The target is purine nucleoside phosphorylase.

Target sequence: MYNKTMLIYPEIFKGLQIEAFFTKRIEKFEDFKDSLPFKLYLPIQRHTDSIAILNSYAEPSIADAVITDQKNLFIGVKTADCLAALIFDPEKKVIGTVHAGWRGTAKGILKKTIFKMKEICGCEPKNLLIAFGPYIKGCCYEVGQEVIEELRKEIPEKEYILRVNGKKHVDIGIANLLQAISAGVKKENIWISEDCTYCKNNEYASYRFHGKKAARQYGVIGML

Starting minibinder sequence: NIYNWKENPPKRDAFYSLMSIVLESLDHQRDEQPPGSKNVSLTEDDLEDYYEEFLGDLKRNGVTDLSDEEKKELFKIFIKEIIKLAKKQ

Computed backbone of the complex, before any changes:
Amino acid sequence: MYNKTMLIYPEIFKGLQIEAFFTKRIEKFEDFKDSLPFKLYLPIQRHTDSIAILNSYAEPSIADAVITDQKNLFIGVKTADCLAALIFDPEKKVIGTVHAGWRGTAKGILKKTIFKMKEICGCEPKNLLIAFGPYIKGCCYEVGQEVIEELRKEIPEKEYILRVNGKKHVDIGIANLLQAISAGVKKENIWISEDCTYCKNNEYASYRFHGKKAARQYGVIGML
Amino acid sequence: NIYNWKENPPKRDAFYSLMSIVLESLDHQRDEQPPGSKNVSLTEDDLEDYYEEFLGDLKRNGVTDLSDEEKKELFKIFIKEIIKLAKKQ
Repeated sequence: MYNKTMLIYPEIFKGLQIEAFFTKRIEKFEDFKDSLPFKLYLPIQRHTDSIAILNSYAEPSIADAVITDQKNLFIGVKTADCLAALIFDPEKKVIGTVHAGWRGTAKGILKKTIFKMKEICGCEPKNLLIAFGPYIKGCCYEVGQEVIEELRKEIPEKEYILRVNGKKHVDIGIANLLQAISAGVKKENIWISEDCTYCKNNEYASYRFHGKKAARQYGVIGML
Repeated sequence: NIYNWKENPPKRDAFYSLMSIVLESLDHQRDEQPPGSKNVSLTEDDLEDYYEEFLGDLKRNGVTDLSDEEKKELFKIFIKEIIKLAKKQ
């Protein structure tokens, strides 16, 4: 059962010939999926840098990003703390999704997806519009030093590395913002949700807060 | 026949649903372990939870013609296949 209060529509996509949004916590995925006017492709996410390129609806494969130019097909990302990114090129009419936890971020999956959209579809990064959905923000995302070391190999900047009460935290949204900018995306073309899934664990699923039985939220994008 | 499940779209869809849940859980176990640890495993409690999810996935995908014994055997087949995929990282 979904109503408008469970959906987050990024302003950056308003007025475009797409349907793009993030959900709050979804308890019954099949009901959500069945509410969409077209089929939803959801890859089997494994924190990889693998990208699925779809020419039509296909059986799900292991991938953490999806690219398609097909109309009447939704593509999605499921999360509980990780970053969901929705990508649209309004010139080339290409959409993408990215799932990025710290492992995918360290592997540069968002940057690789942007380059793949350029390589395969002719998308210029400066024309891309990107939205980042709710995720566990740096205020809450405590990590070990090994996570920071892996991230710094791909993202040498320091702005996503934080100290909170003497503990090491990262903000993967800031890390991915830096990567998108380094790939040529304009900062003004990137919308970022203000919500931390851990801080707002009564509205969002958070694996860090709820544990292995956490529900999920979704990012969904489709061309009409 | 449960041994040809890959050729049966409803059973294949049930497999993908279970695979997503199990691989996600194993990935989270790995992420929460101390540096240098490589040991992840499925507990008996985990398998009981996954079996309940598996039964729901079968029903949701319209797989209704299996005996209780066939359901248990198919579950074992699915888990074995998923563990193989988990090791391919």

All structures here are predicted, and every change in binding is a computational model's judgment of those structures rather than a measurement.

What happens when the starting design takes Y16->F + E24->L, both in its first helix?

Result: Predicted binding is weaker. In the starting design, binder Y16 rests against target I44, E59 and P60, while binder E24 forms salt bridges with target K78 and R216. The variant gives up a hydroxyl and a negative charge, and the model cannot place it reliably. Losing the salt bridges is a plausible cause, but the effects of the two substitutions cannot be separated.

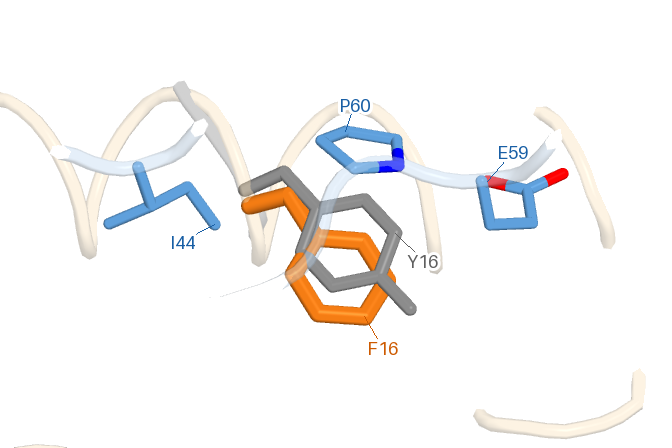
Y16->F is overlaid on the earlier pose near target I44, E59 and P60, with the old side chain gray, the new one orange and target residues blue. Only one of the repeated predictions is pictured each time, with dashes for its possible hydrogen bonds; some don't hold up in repeat predictions, and the text doesn't count them.

How does H28->P, further along the first helix, affect the design?

Result: The variant has weaker predicted binding. Binder H28 lies against target Y207, and with proline there is no dependable pose. Proline removes the imidazole ring and lacks the backbone NH that a helix uses for hydrogen bonding, so both the contact and the helix may suffer.

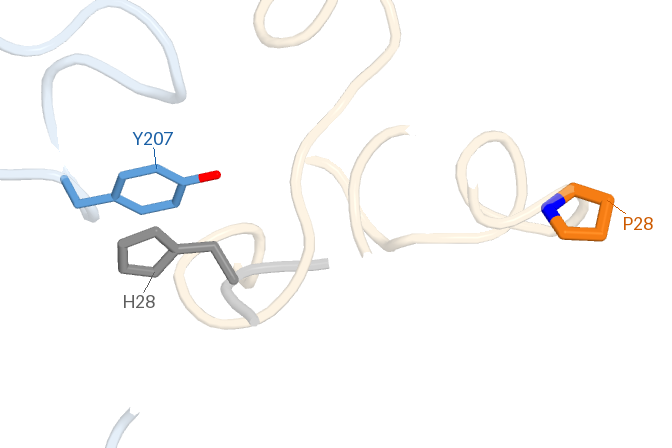
H28->P is overlaid on the earlier pose beside target Y207.

What does D27->M do in the same helix?

Result: It weakens predicted binding. Binder D27 makes a salt bridge with target R46 and touches target H47. Methionine is uncharged and cannot keep the bridge, which may matter in the starting design, although the variant's placement is too uncertain to show what the new side chain does.

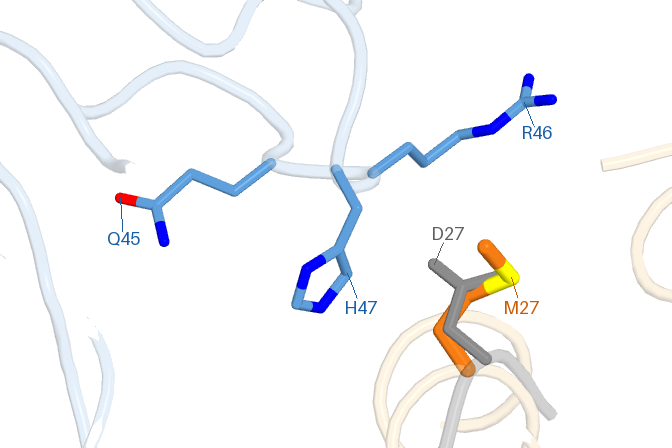
D27->M is shown with target Q45, R46 and H47.

How does the first-helix pair L23->Q + E24->Q fare?

Result: Predicted binding is weaker than for the starting design. Binder L23 leans on target R46, and binder E24 pairs with target K78 and R216. Glutamine makes the first position polar and the second neutral, and no trustworthy pose emerges. Lost packing, lost charge or both could be responsible.

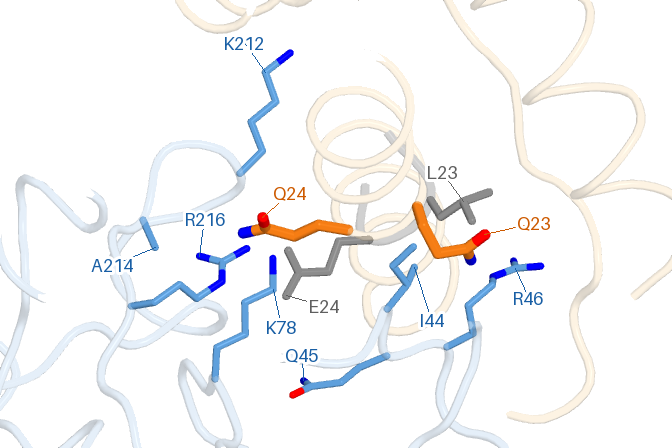
L23->Q + E24->Q is overlaid on the earlier pose near target residues including R46, K78 and R216.

What follows from M19->K, also in the first helix?

Result: Binding is predicted to be weaker. Binder M19 makes a nonpolar contact with target I44, and the lysine variant has no well-defined position on the target. A likely reason is that a charged amine is poorly suited to lying against isoleucine.

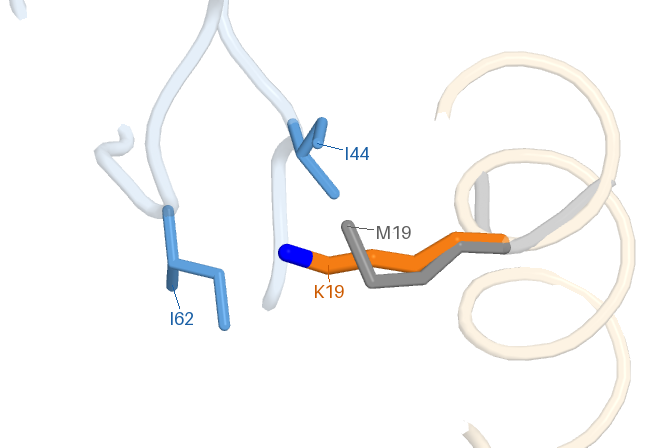
M19->K is overlaid on the earlier pose beside target I44 and I62.

What is the effect of H28->R?

Result: Predicted binding comes out weaker. The binder ring that meets target Y207 gives way to a long, positive side chain, and the model does not settle on a pose. Arginine is comfortable in helices, so this result and the proline one together suggest that histidine's own fit matters.

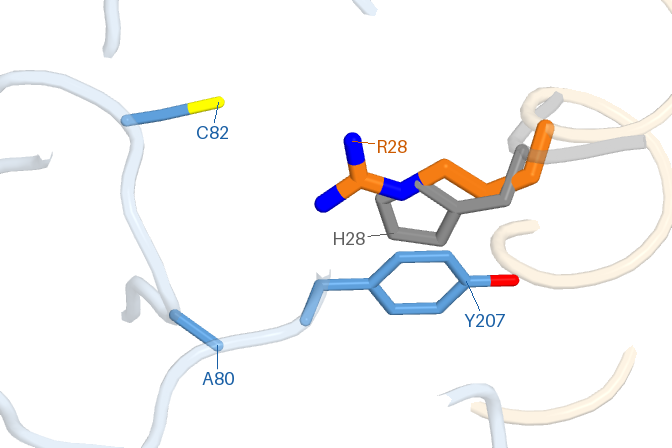
H28->R is shown with target A80, C82 and Y207.

How does the design respond to R30->S in the first helix?

Result: This substitution gives weaker predicted binding. Binder R30 sits near target R46, another positive residue, so removing its charge might seem helpful. Yet the serine variant cannot be placed with confidence, and the contacts do not explain the loss. The starting design remains the best design so far.

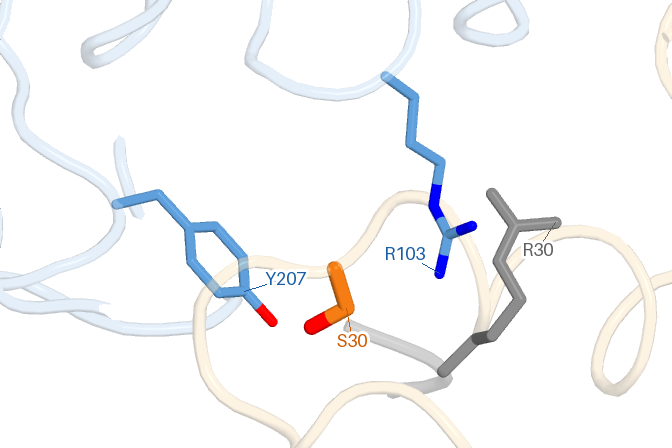
R30->S is overlaid on the earlier pose near target R103 and Y207.

What happens with E24->D?

Result: Predicted binding is stronger, and this variant becomes the best design so far. Where binder E24 bridges to both target K78 and R216, D24 keeps the salt bridge with R216 and rests against K78. Elsewhere, binder D31 gains a hydrogen bond to target H47, binder E32 meets target Y207, and binder P35 meets target W102. Aspartate carries the same charge on a shorter side chain, which may let the helix seat more closely.

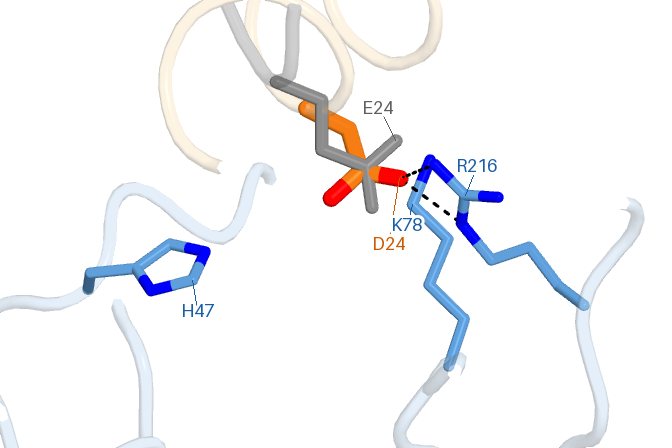
E24->D is shown with target H47, K78 and R216.

With D24 carried forward, what does H28->S do?

Result: Predicted binding is far weaker. Serine is probably too small to reproduce the contact of binder H28 with target Y207, though the pose is too uncertain to confirm this. Proline, arginine and serine all fall short, which points to a preference for the histidine ring.

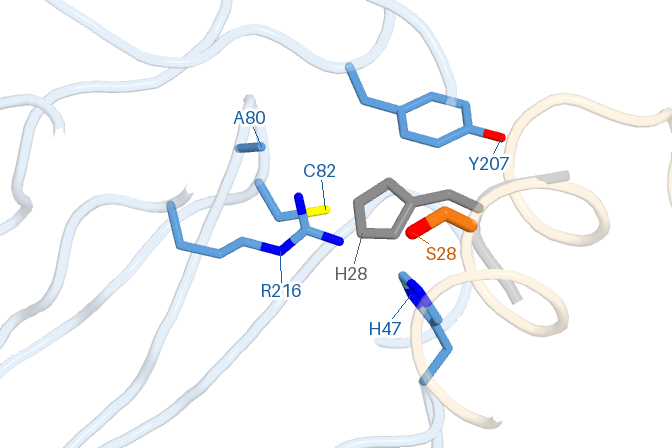
H28->S is shown with target H47, A80, C82, Y207 and R216.

How does Y16->L + D31->I, in the first helix, compare with the best design so far?

Result: The pair makes predicted binding much weaker. Before the change, binder Y16 hydrogen-bonds to target E59 and lies against it and P60. Binder D31 hydrogen-bonds to target H47, touches W102 and R103, and forms a salt bridge with R103. Leucine and isoleucine side chains cannot supply those polar interactions, and no reliable pose is found. Either substitution could account for the loss.

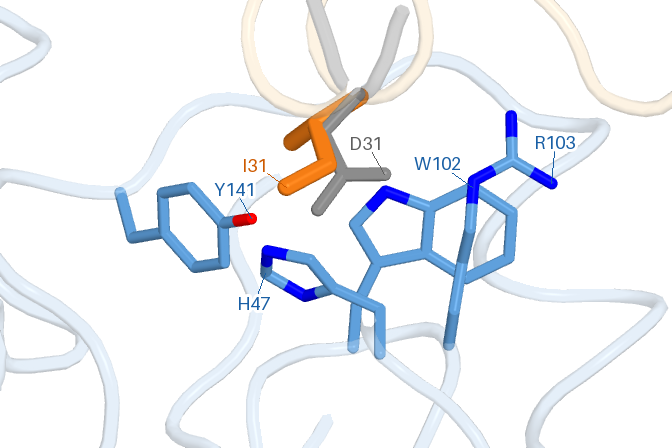
D31->I is shown with target H47, W102, R103 and Y141.

What comes of L85->E in the binder's third helix?

Result: Predicted binding is far stronger, so E85 joins D24 in the best design so far. The backbone hydrogen bond from this position to target R46 remains, and glutamate adds contact with target I62. A negative charge near R46 is probably favorable too, although no salt bridge between them is seen in this variant.

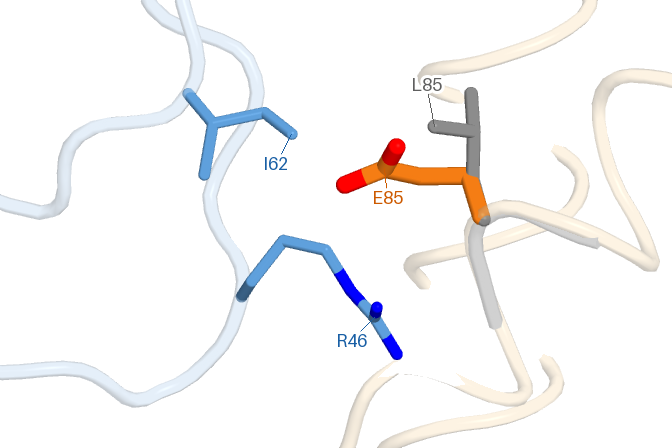
L85->E is shown with target R46 and I62.

What does E32->N, late in the first helix, do to this design?

Result: It leaves predicted binding far weaker. Binder E32 lies against target Y207 and R208 and forms a salt bridge with R208. Asparagine is shorter and neutral, and the variant lacks a convincing pose, suggesting that this position needs glutamate's charge, its reach or both.

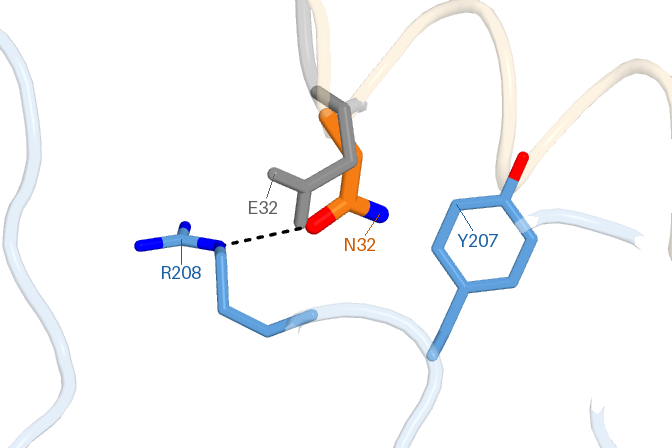
E32->N is shown with target Y207 and R208.

How does D45->E, in the binder's second helix, fare?

Result: Predicted binding is about the same, and the substitution is not kept. Binder D45 has no consistent contact with the target, whereas the longer E45 reaches target K213 to form a salt bridge. The bridge may add little because pairing flexible charges costs them freedom of movement and contact with water.

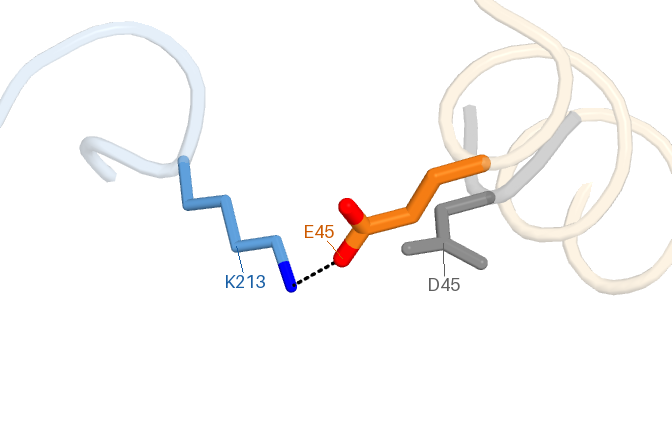
D45->E is shown with target K213.

What does D27->M do now that the binder carries D24 and E85?

Result: Predicted binding is essentially unchanged, and the best design so far keeps D27. Methionine loses the salt bridge to target R46 but still lies against R46 and H47. Binder Y16, H28 and E85 gain packing with target I44, H47 and R46, respectively. Meanwhile, binder R12 and Y16 lose packing with target E59, and binder D24 loses a salt bridge that it makes to target K78 in the best design so far.

These changes appear to cancel. The same substitution weakens predicted binding in the starting design, so context matters: perhaps binder E85 now provides the negative charge near target R46.

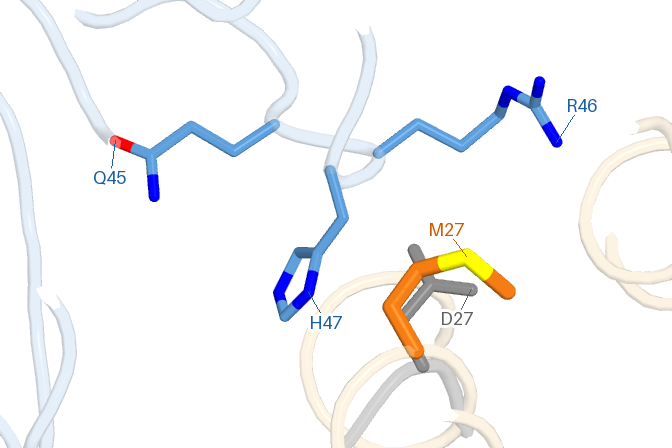
D27->M is shown beside target Q45, R46 and H47.

What is the effect of L23->W in the first helix?

Result: Binding is predicted to be much weaker. Binder L23 touches target R46, and tryptophan extends that contact to target I44 and I62. However, binder R12 loses packing with target E59, and binder Y16 loses it with target E59 and P60. The bulky ring may gain its local contacts by shifting the early part of the helix away.

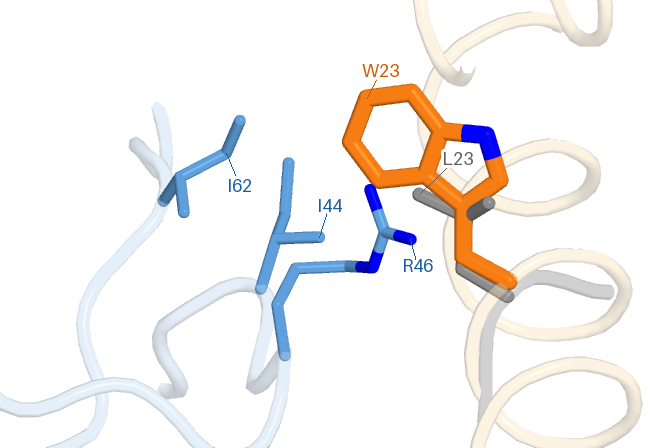
L23->W is shown with target I44, R46 and I62.

What happens with D27->M + Q89->D, which changes the first helix and the binder's C-terminal residue?

Result: Predicted binding is far stronger, and both substitutions enter the best design so far. Binder Q89 rests against target R46, while D89 makes a backbone hydrogen bond to it. Binder M27 again gives up the salt bridge but stays against target R46 and H47, and binder Y16, H28 and E85 make the same gains as with D27->M alone. Binder R12 loses packing with target E59, binder R30 loses it with target R103, and the bridge from binder D24 to target K78 goes.

Because D27->M alone makes little difference on this background, the gain appears to depend on Q89->D, by itself or in cooperation with M27. Another acid near target R46 may be the reason.

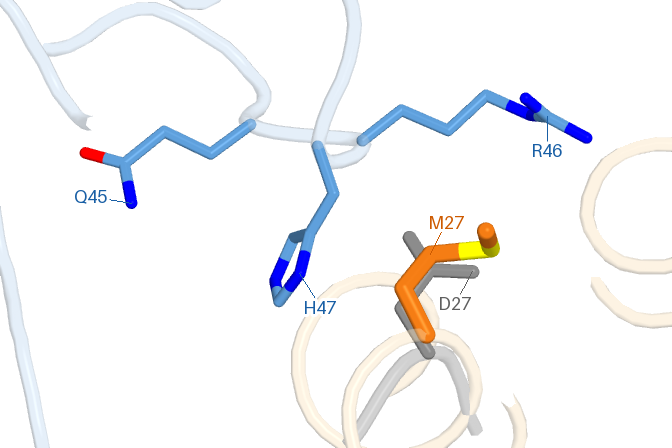
D27->M is shown among target Q45, R46 and H47.

How does R12->Q + D45->H, in the first and second helices, affect the design?

Result: The variant has far weaker predicted binding and is set aside. Binder R12 forms a salt bridge with target E59, while Q12 makes no lasting contact, and neither D45 nor H45 steadily engages the target. Binder Y16 also loses packing with target E59, and binder D89 loses its backbone hydrogen bond to target R46. The missing salt bridge is the likelier cause, but neither substitution is tested alone.

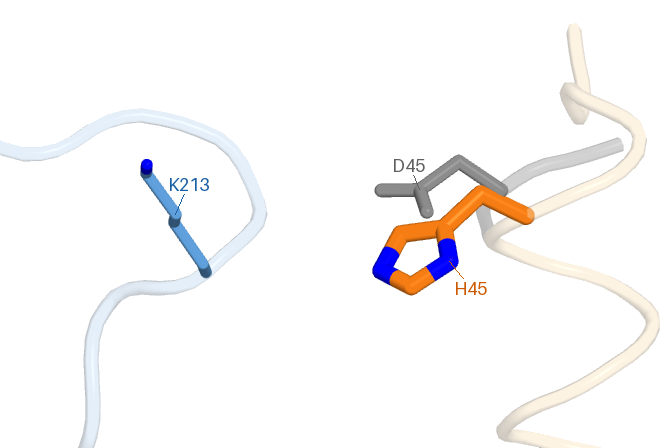
D45->H is shown with target K213.

The best design overall carries E24->D + D27->M + L85->E + Q89->D. Its predicted binding is far stronger than that of the starting design, and its interface is modelled with confidence.

Final sequence: NIYNWKENPPKRDAFYSLMSIVLDSLMHQRDEQPPGSKNVSLTEDDLEDYYEEFLGDLKRNGVTDLSDEEKKELFKIFIKEIIKEAKKD

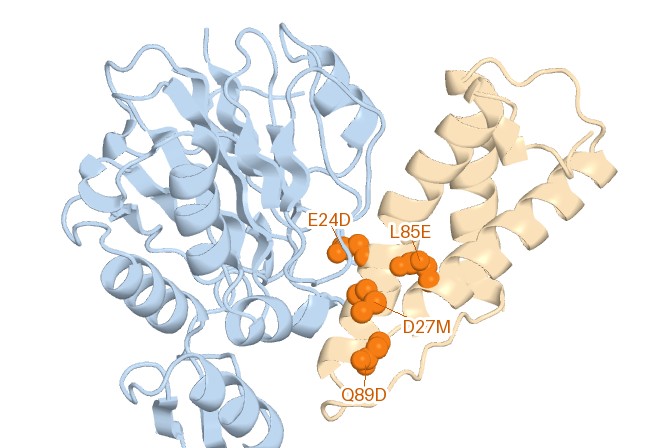
The whole final complex is shown with the target pale blue, the binder pale orange and the side chains that differ from the start as orange spheres.

For this target, the predictions favor a binder that sets acidic side chains against the target's basic residues. The first helix carries most of the interface, with binder D24, D31 and E32 pairing with target R216, R103 and R208, respectively. Aspartate is preferred to glutamate at 24, and glutamate to asparagine at 32. In the second helix, binder D46 and D49 pair with target K212 and K213, though neither is varied. Around target R46, the predictions favor acids at binder positions 85 and 89, with E85 forming a salt bridge to it in the final design.

Alongside these charges, they favor histidine at binder 28 against target H47 and Y207, methionine at 19 against target I44 and I62, and leucine at 23 against target R46. Methionine at binder 27 is tolerated once D24 and E85 are present. Binder R12 and Y16 hold the patch around target E59 and seem worth keeping, although they, like D31, are changed only in pairs.

The predictions argue against lysine at binder 19, tryptophan at 23, serine at 30, and proline, arginine or serine at 28, and less directly against neutral residues at 24 or 31. An added contact is not enough by itself, since the variants they favor suit the local chemistry while keeping the rest of the first helix seated.